User: I want to learn what makes a binder better against one target, a type III secretion system chaperone from Pseudomonadota. What are the sequences?

Advisor: The target chain, possibly one domain of the full protein, is this: MNNIPEQVQALVRALGQRMGLRQFQLDAEGSCALELDRRIVVNLQYRETENELWLYSDLGPVPQRSLAFYEKLLRANLFWQQTSGATLSLSGDQLPRAVLARPLPWTLLEDTSFGAAVEAFVHTTEEWQKQLEQAALTNADVGTAAEGSAFTAGSLELLLQARA
The starting design, an 80-residue minibinder, is this: SNLKGKGSVAAVQKPNGTTVIYFGDPDDDYEYDGYEYDYEYDEDNDVVYIYYYDEDGERQLVAILKLEPFLRERFLRLIQ

Predicted complex (target, then binder):
Amino acid sequence: MNNIPEQVQALVRALGQRMGLRQFQLDAEGSCALELDRRIVVNLQYRETENELWLYSDLGPVPQRSLAFYEKLLRANLFWQQTSGATLSLSGDQLPRAVLARPLPWTLLEDTSFGAAVEAFVHTTEEWQKQLEQAALTNADVGTAAEGSAFTAGSLELLLQARA
Amino acid sequence: SNLKGKGSVAAVQKPNGTTVIYFGDPDDDYEYDGYEYDYEYDEDNDVVYIYYYDEDGERQLVAILKLEPFLRERFLRLIQ
């Protein structure tokens, strides 16, 4: 049982209500997800230990040993200029995947600013998925390493557990 | 004015707690549970009504999406 602050749940529920989705809320583990167009999955996780609301998304496989692409990720993180406040990271897996993540300061957010943060995160997720797909087309090694592109909420949950 | 949809629009909640919203290609049909989905856009209220066809071929209302900014952009891409 995760002790979810009422204000955090209210932000999430208000986002759902603005979309006409009355059942959109964090579950008992502090988690929910929004999947757009069968490709963008934005996960919301309240983190009791950090007292933060995390947004995160699996962007897909990264070309192995591509120094140029790794530099692109690092340059994008510089002052969050190309990530709209989020951070691009690599998973700890032997076959790395890119992950976009942003901790939200929910005590400073209202319904409008929370919605804007989610919107910016969705746009950034979409842009970087396109970058990774283009990199995969120019580098066949990514396709063989990925074994498929599906990255479920359960896979990201395992990743989060490894960090704890 | 209402626009009748071309392509698939869906909004469903999966058992694993994921809420799925789909604004599909006009040439694609989105199916979650074996049903074909359809939609109507109410431009005056900025709302999308989502339907499926039941076993008798009758349209049944599934969901009403209010087009918040990021949903609106995605929907407008579909109908252009």
């Amino acid at each position: 049982m995760n002790n979810i602050p009422e204000q955090v749940q209210a932000l999430v529920r208000a986002l759902g209500q603005r979309m006409g989705l009355r059942q959109f809320q964090l579950d008992a583990e502090g988690s929910c997800a929004l999947e757009l167009d069968r490709r963008i999955v934005v996960n919301l996780q309240y983190r009791e230990t950090e007292n933060e609301l995390w947004l995160y998304s699996d962007l897909g496989p990264v070309p192995q040993r591509s120094l140029a692409f790794y530099e692109k990720l690092l340059r994008a993180n510089l002052f969050w200029q190309q990530t709209s406040g989020a951070t691009l990271s690599l998973s700890g897996d032997q076959l790395p995947r890119a992950v976009l993540a942003r901790p939200l300061p929910w005590t400073l957010l209202e319904d409008t600013s929370f919605g804007a943060a989610v919107e910016a995160f969705v746009h950034t997720t979409e842009e970087w998925q396109k970058q990774l797909e283009q990199a995969a087309l120019t580098n066949a090694d990514v396709g063989t390493a990925a074994e498929g592109s599906a990255f479920t909420a359960g896979s990201l949950e395992l990743l989060l557990q490894a960090r704890a | 004015s209402n626009l009748k949809g071309k392509g698939s629009v869906a909004a469903v909640q999966k058992p694993n707690g994921t809420t799925v919203i789909y604004f599909g290609d006009p040439d694609d049909d989105y199916e979650y549970d074996g049903y074909e989905y359809d939609y109507e856009y109410d431009e005056d209220n900025d709302v999308v009504y989502i339907y499926y066809y039941d076993e008798d071929g009758e349209r049944q209302l599934v969901a009403i999406l209010k087009l918040e900014p990021f949903l609106r952009e995605r929907f407008l891409r579909l109908i252009q």

User: How does the starting design sit on the target?

Advisor: Binder strand 3 runs alongside the target strand holding A33, L34, E35 and L36. T19 and I21 pair with it backbone to backbone, and I21's side chain packs against target L21, L34 and L36. Binder helix 1 adds F70, which lies against M19, L34, L36, V118 and E119, while R74 and R77 form salt bridges with target acids D37 and E126. Between them, K66 and E68 meet target R18 and M19. Everything here is computed, not measured: the structures are predicted, and a model judges binding from those predicted interfaces. Whether any of these designs really binds is unknown.

User: Start with G17V on strand 3 plus P69K on helix 1. Would the pair disrupt binding to the target?

Advisor: Yes, predicted binding is disrupted, so the starting design remains the incumbent. In it, G17 only grazes target C32 and A33, and P69 only grazes E119. The variant's model is too uncertain to show new contacts, so the loss can't be assigned to either change.

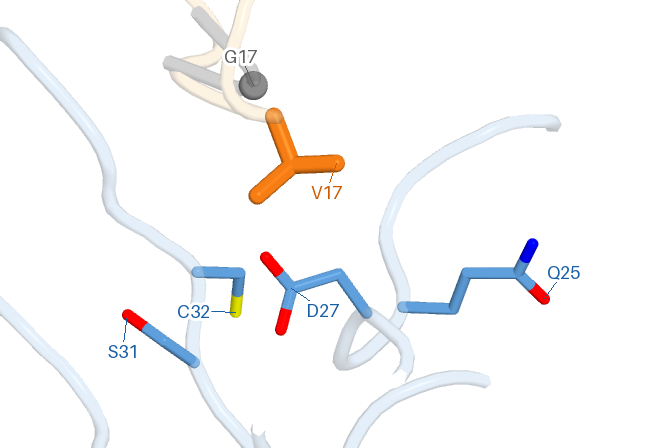
G17V in close-up, with the old side chain in gray, the new one in orange and target residues Q25, D27, S31 and C32 in blue. Only one of the repeated predictions is pictured each time, with dashes for its possible hydrogen bonds; the text follows the consensus of the predictions, so the two can differ.

User: Now I21A, in the middle of strand 3. Is it expected to increase the affinity of the binder for the target?

Advisor: No; a large decrease is expected, and the incumbent stays. I21 packs against target L21, L34 and L36 and pairs through its backbone with E35 and D37. The variant has no reliable predicted pose. Alanine is much smaller than isoleucine, so it probably fills too little of that greasy patch.

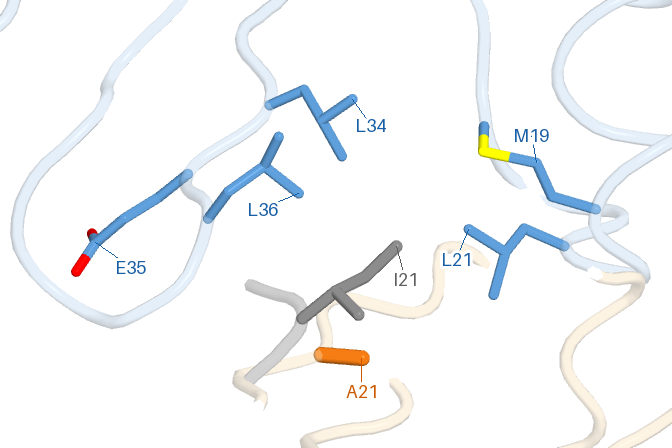
I21A, laid onto the earlier design's pose, beside target M19, L21, L34, E35 and L36.

User: T18S, near the start of the same strand: keep or toss, binding-wise?

Advisor: Toss; predicted binding worsens, and the incumbent is unchanged. T18 rests on target A33. Serine keeps the hydroxyl but lacks threonine's methyl group, so a likely reason is lost nonpolar contact with that alanine. The variant's pose is too unsure to confirm it.

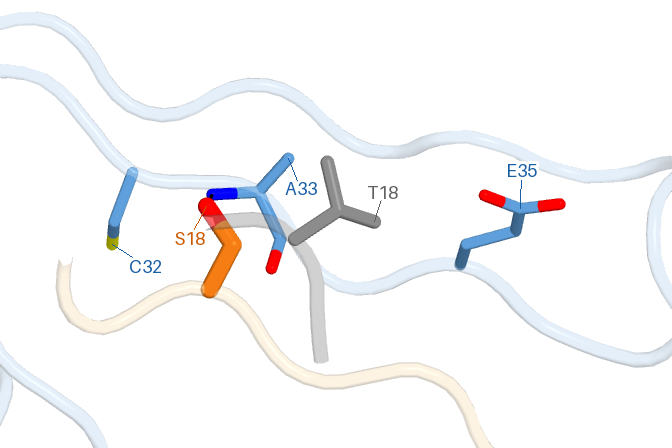
T18S, with target C32, A33 and E35.

User: Can the K66R variant, changed on strand 6, out-bind the incumbent?

Advisor: Yes, it is predicted to, and K66R becomes the new incumbent. R66 does what K66 did: it packs on target R18 and M19 and pairs with M19 backbone to backbone. The positive charge is kept too. Elsewhere, binder Q13 gains contact with target Q23 while I21 loses touch with L21. These contacts don't clearly explain the gain.

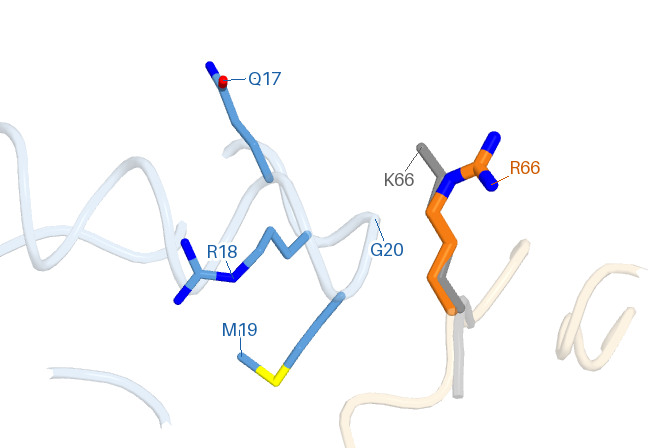
K66R, with target Q17, R18, M19 and G20.

User: Does binding survive D33N, a loop change, intact?

Advisor: Yes, intact as far as the prediction goes: the variant comes out about level, and the incumbent is retained with D33. Neither D33 nor N33 has a steady contact with the target, so removing this negative charge has little to act on. I21 does touch target L21 again in this model, without any clear benefit.

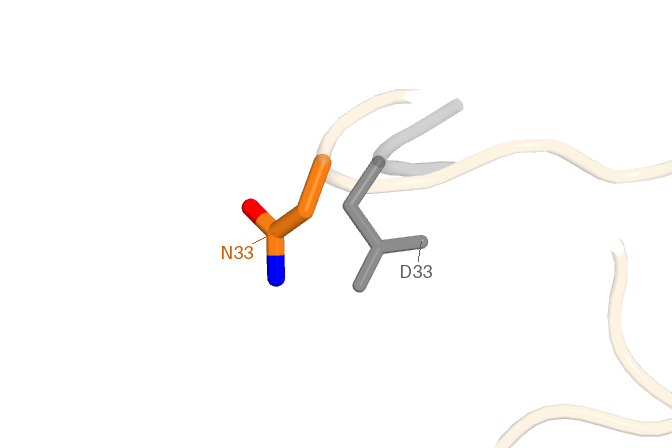
D33N, with no target residue close enough to be drawn.

User: Next, A11I on strand 2 together with L71I on helix 1. Following these changes, how does the binder compare with the incumbent in its binding to the target?

Advisor: It is predicted to bind far worse, so the incumbent stands. A11 is only marginally near target L21, whereas L71 packs on M19. L71I keeps a greasy side chain of the same size but a different shape. With no dependable pose and two changes at once, the cause stays open.

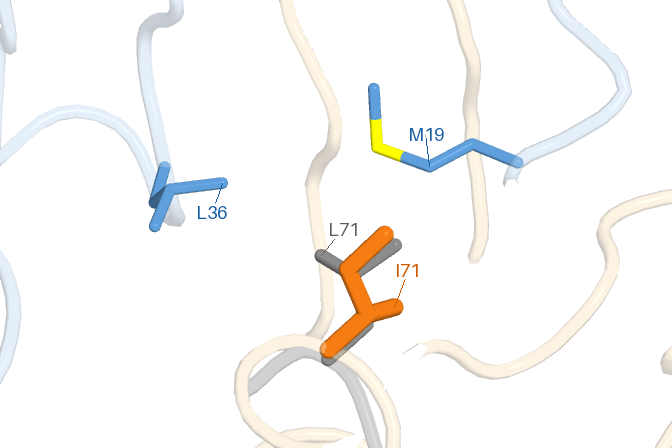
L71I, laid onto the earlier design's pose, with target M19 and L36.

User: Try I21A again, now that R66 is in place. Would it disrupt binding to the target?

Advisor: Yes, predicted binding is badly disrupted, and the incumbent holds. I21 here packs on target L34 and L36 and keeps its backbone pairing with E35 and D37. Again the alanine variant yields no trustworthy pose. The small side chain is the likely problem, and R66 doesn't make up for it.

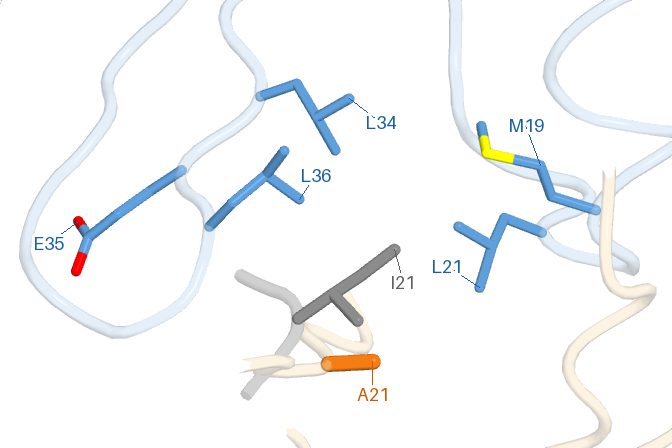
I21A in the R66 background, laid onto the earlier design's pose, with target M19, L21, L34, E35 and L36.

User: What about Y22S and F23R, neighbors on strand 3? Is the pair expected to increase the affinity of the binder for the target?

Advisor: No; a large decrease is expected, and neither change is carried forward. Y22 lays its ring against target D37 and R38, and F23 contributes a backbone hydrogen bond to D37. Serine has no ring to cover those two residues, which may be part of the trouble. The two changes came together, though, and the pose is unreliable.

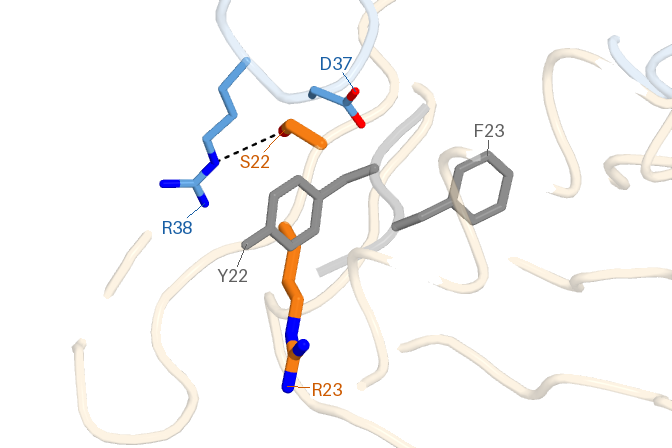
Y22S and F23R, with target D37 and R38.

User: E68L, in the loop just before helix 1: keep or toss, binding-wise?

Advisor: Keep; predicted binding improves, and the incumbent now carries L68 as well as R66. E68 packs on target R18 and M19 and has a salt bridge with R18. L68 gives up the salt bridge but still packs on both. Leucine's nonpolar side chain probably suits M19 better than a charged one does.

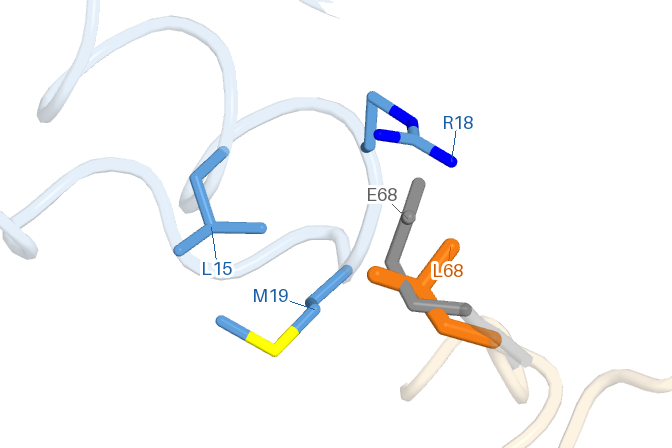
E68L, with target L15, R18 and M19.

User: Can a variant with L68F and R74F, the second on helix 1, out-bind the incumbent?

Advisor: No, it is predicted to fall far short, and L68 and R74 both stay. L68 packs on target R18 and M19. R74 touches L36 and forms salt bridges with D37 and E126. Phenylalanine has no charge to offer those two acids, a plausible reason for some of the loss, but the changes weren't separated and no firm pose emerges.

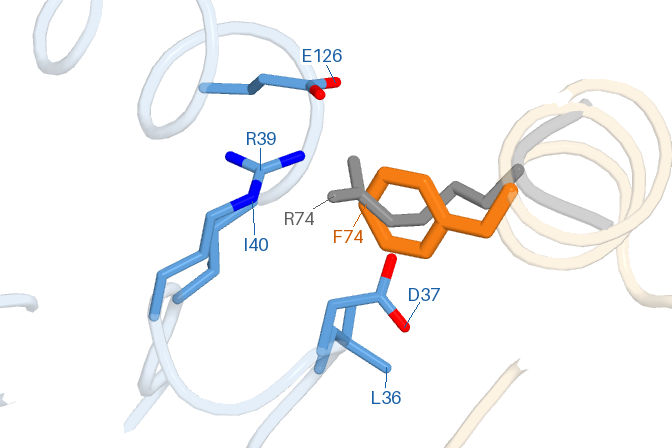
R74F, with target L36, D37, R39, I40 and E126.

User: Does binding survive I21E intact?

Advisor: No, it weakens greatly in the prediction, and the incumbent keeps I21. That isoleucine packs on target L34 and L36 while its backbone pairs with E35 and D37. Glutamate would bring a negative charge to a greasy patch, with acidic residues close by, which likely counts against it. Its own contacts can't be read with confidence.

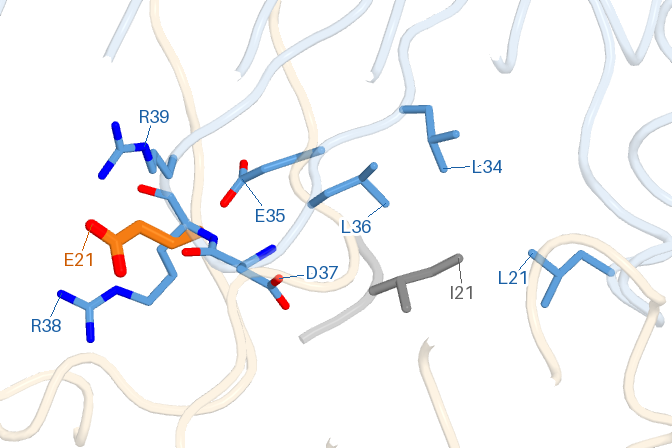
I21E, laid onto the earlier design's pose, with target L21, L34, E35, L36, D37, R38 and R39.

User: Following F70W and R77N, both on helix 1, how does the binder compare with the incumbent in its binding to the target?

Advisor: It is predicted to bind far worse, so F70 and R77 remain. W70 still packs on target L36, E119 and V122, but it loses L34 and the backbone hydrogen bond to E119. N77 has no steady contact, where R77 had a salt bridge with E126; asparagine carries no charge to replace it. Binder E73 also loses its hydrogen bond to H123. The shares of blame can't be divided.

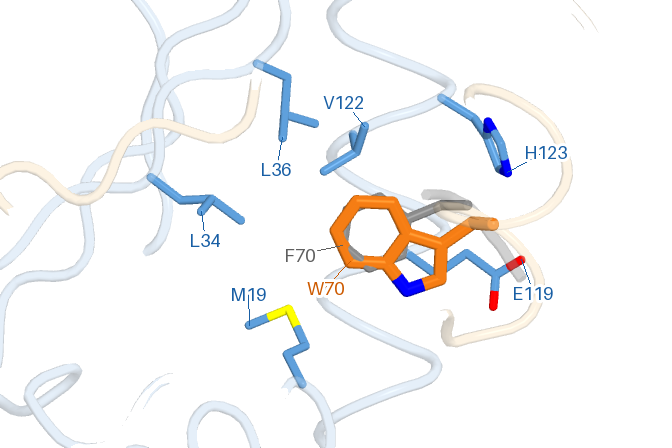
F70W, with target M19, L34, L36, E119, V122 and H123.

User: Would V12F on strand 2 with D28E in a loop disrupt binding to the target?

Advisor: No, the pair enhances predicted binding, and both changes join the incumbent. Position 12 has no steady target contact before or after. E28 comes just within reach of target R38, which D28 doesn't, and opposite charges could help there. That is a faint contact, and Q13 loses its packing on Q23, so the interface leaves most of the gain unexplained.

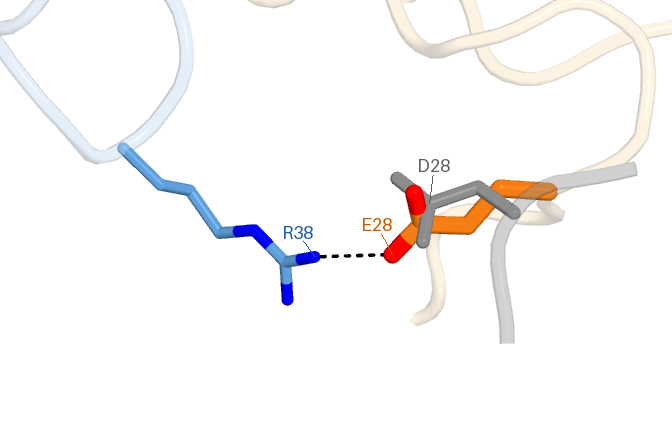
D28E, with target R38.

User: Now K14L on strand 2 and I21V on strand 3. Is this variant expected to increase the affinity of the binder for the target?

Advisor: No; a decrease is expected, and the incumbent is unchanged. K14 has a salt bridge with target E35, while uncharged L14 has no steady contact. V21 keeps the backbone pairing with E35 and D37 but loses the packing on L21, L34 and L36. R74 picks up contact with L36, which evidently doesn't compensate. Either change could be responsible.

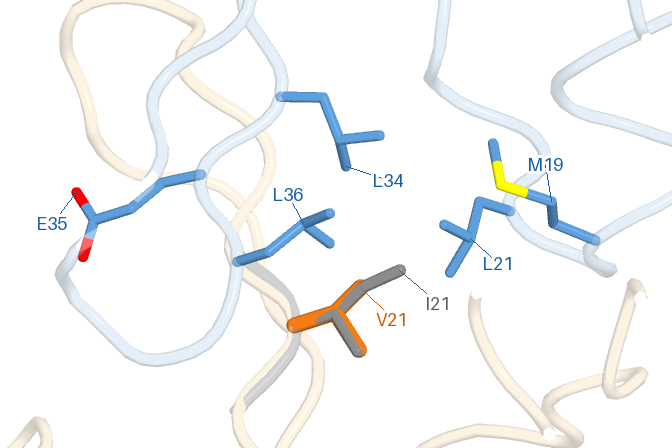
I21V, with target M19, L21, L34, E35 and L36.

User: P69D and F70Y, side by side on helix 1: keep or toss, binding-wise?

Advisor: Toss; predicted binding worsens greatly, and the incumbent keeps both original residues. P69 packs on target E119, and F70 on L34, L36, E119 and V122. Tyrosine would add a polar hydroxyl to a ring in largely greasy surroundings, which may hurt. The pose is too uncertain to check, and P69D may share the blame.

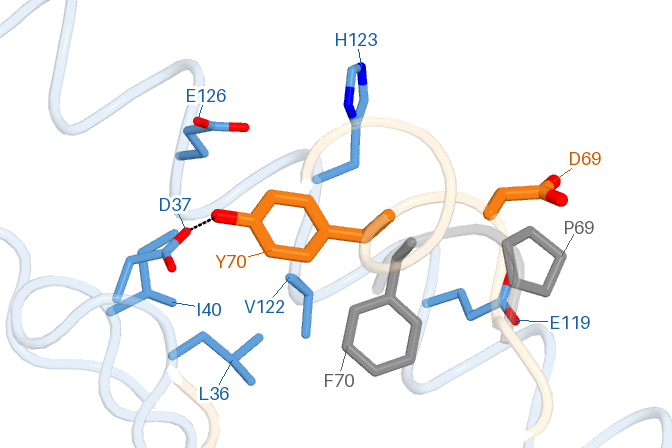
P69D and F70Y, with target L36, D37, I40, E119, V122, H123 and E126.

User: Can the variant with V62Q and A63Q, both on strand 6, out-bind the incumbent?

Advisor: Yes, it is predicted to, and both glutamines are carried forward. A63 has no steady target contact, but the side chain of Q63 hydrogen-bonds to the backbone of G20 and packs on L21. That longer, polar side chain is a reasonable source of the gain. Q62, like V62, has no steady contact, so its part is unknown.

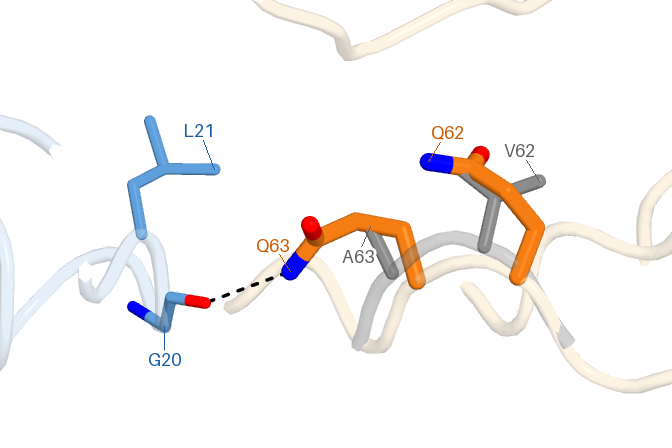
V62Q and A63Q, with target G20 and L21.

User: Does binding survive Y22H intact?

Advisor: Yes, it is predicted to be about the same, and the incumbent continues with Y22. H22 packs on target D37 and R38, just as Y22 does. Both side chains are aromatic rings, which probably explains why the swap is tolerated.

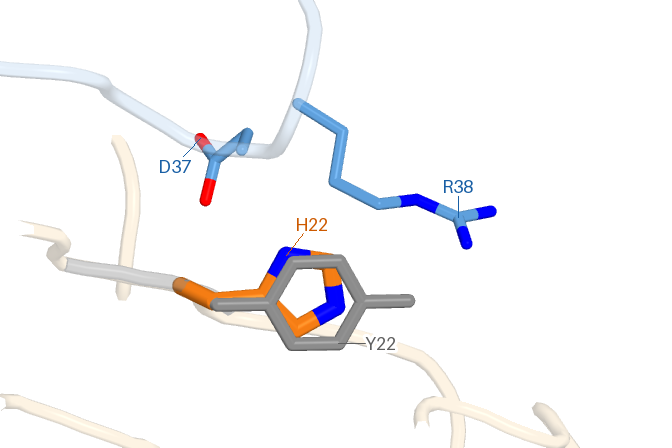
Y22H, with target D37 and R38.

User: Last, Q13N on strand 2 with F70L on helix 1. Following these, how does the binder compare with the incumbent in its binding to the target?

Advisor: It is predicted to bind worse, so neither change is kept. Q13's side chain hydrogen-bonds to the backbone of target Q23; N13 bonds to Q23's side chain instead. L70 packs on M19, V118 and E119 but loses L34, L36 and V122, perhaps because leucine is smaller and has no ring. I21 and Q63 also lose L21. The pair can't be untangled.

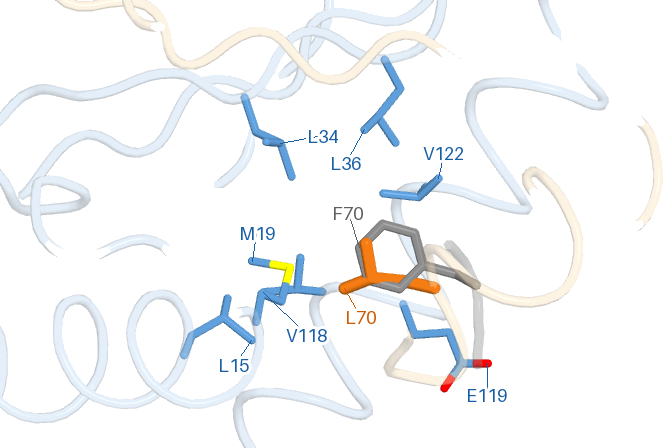
F70L, with target L15, M19, L34, L36, V118, E119 and V122.

User: So which design is the overall best?

Advisor: The last incumbent, carrying V12F, D28E, V62Q, A63Q, K66R and E68L. It is predicted to bind far better than the starting design: SNLKGKGSVAAFQKPNGTTVIYFGDPDEDYEYDGYEYDYEYDEDNDVVYIYYYDEDGERQLQQILRLLPFLRERFLRLIQ

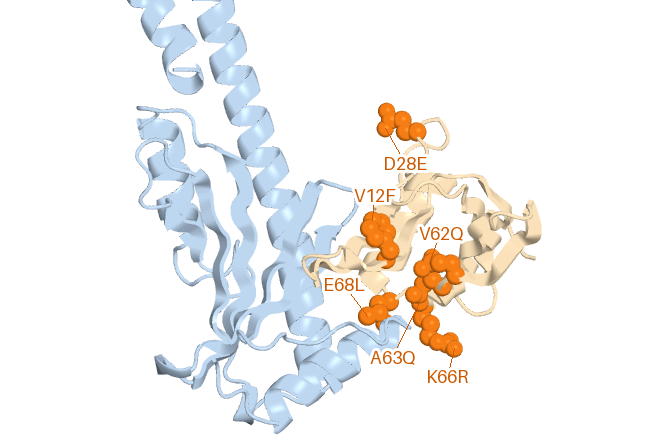
The whole final complex, with the target in pale blue, the binder in pale orange and the side chains that differ from the start as orange spheres.

User: What does this target want from a binder?

Advisor: The predictions favor a strand that pairs with target residues A33 to D37 and puts a large greasy side chain at position 21, over L21, L34 and L36. The evidence is firmest there: alanine failed heavily twice and glutamate once, each alone, while valine lost in company with K14L. Position 18 favors threonine over serine beside A33. Position 22 appears to want an aromatic ring against D37 and R38, since histidine matches tyrosine.

On the helix, F70 looks best left as phenylalanine: tryptophan, tyrosine and leucine all lost, though each came with another change. Positive charges at 14, 74 and 77 face target acids E35, D37 and E126, and variants removing them did worse, again always in pairs. Near R18 and M19, arginine at 66 and leucine at 68 are favored, each shown alone. At 63, glutamine's reach to G20 and L21 looks useful, though V62Q came with it.

What to avoid, then, is shrinking or charging position 21, and, more tentatively, giving up the helix's arginines or altering F70. Some gains, such as V12F with D28E, have no clear explanation in the contacts, so they make poor general rules.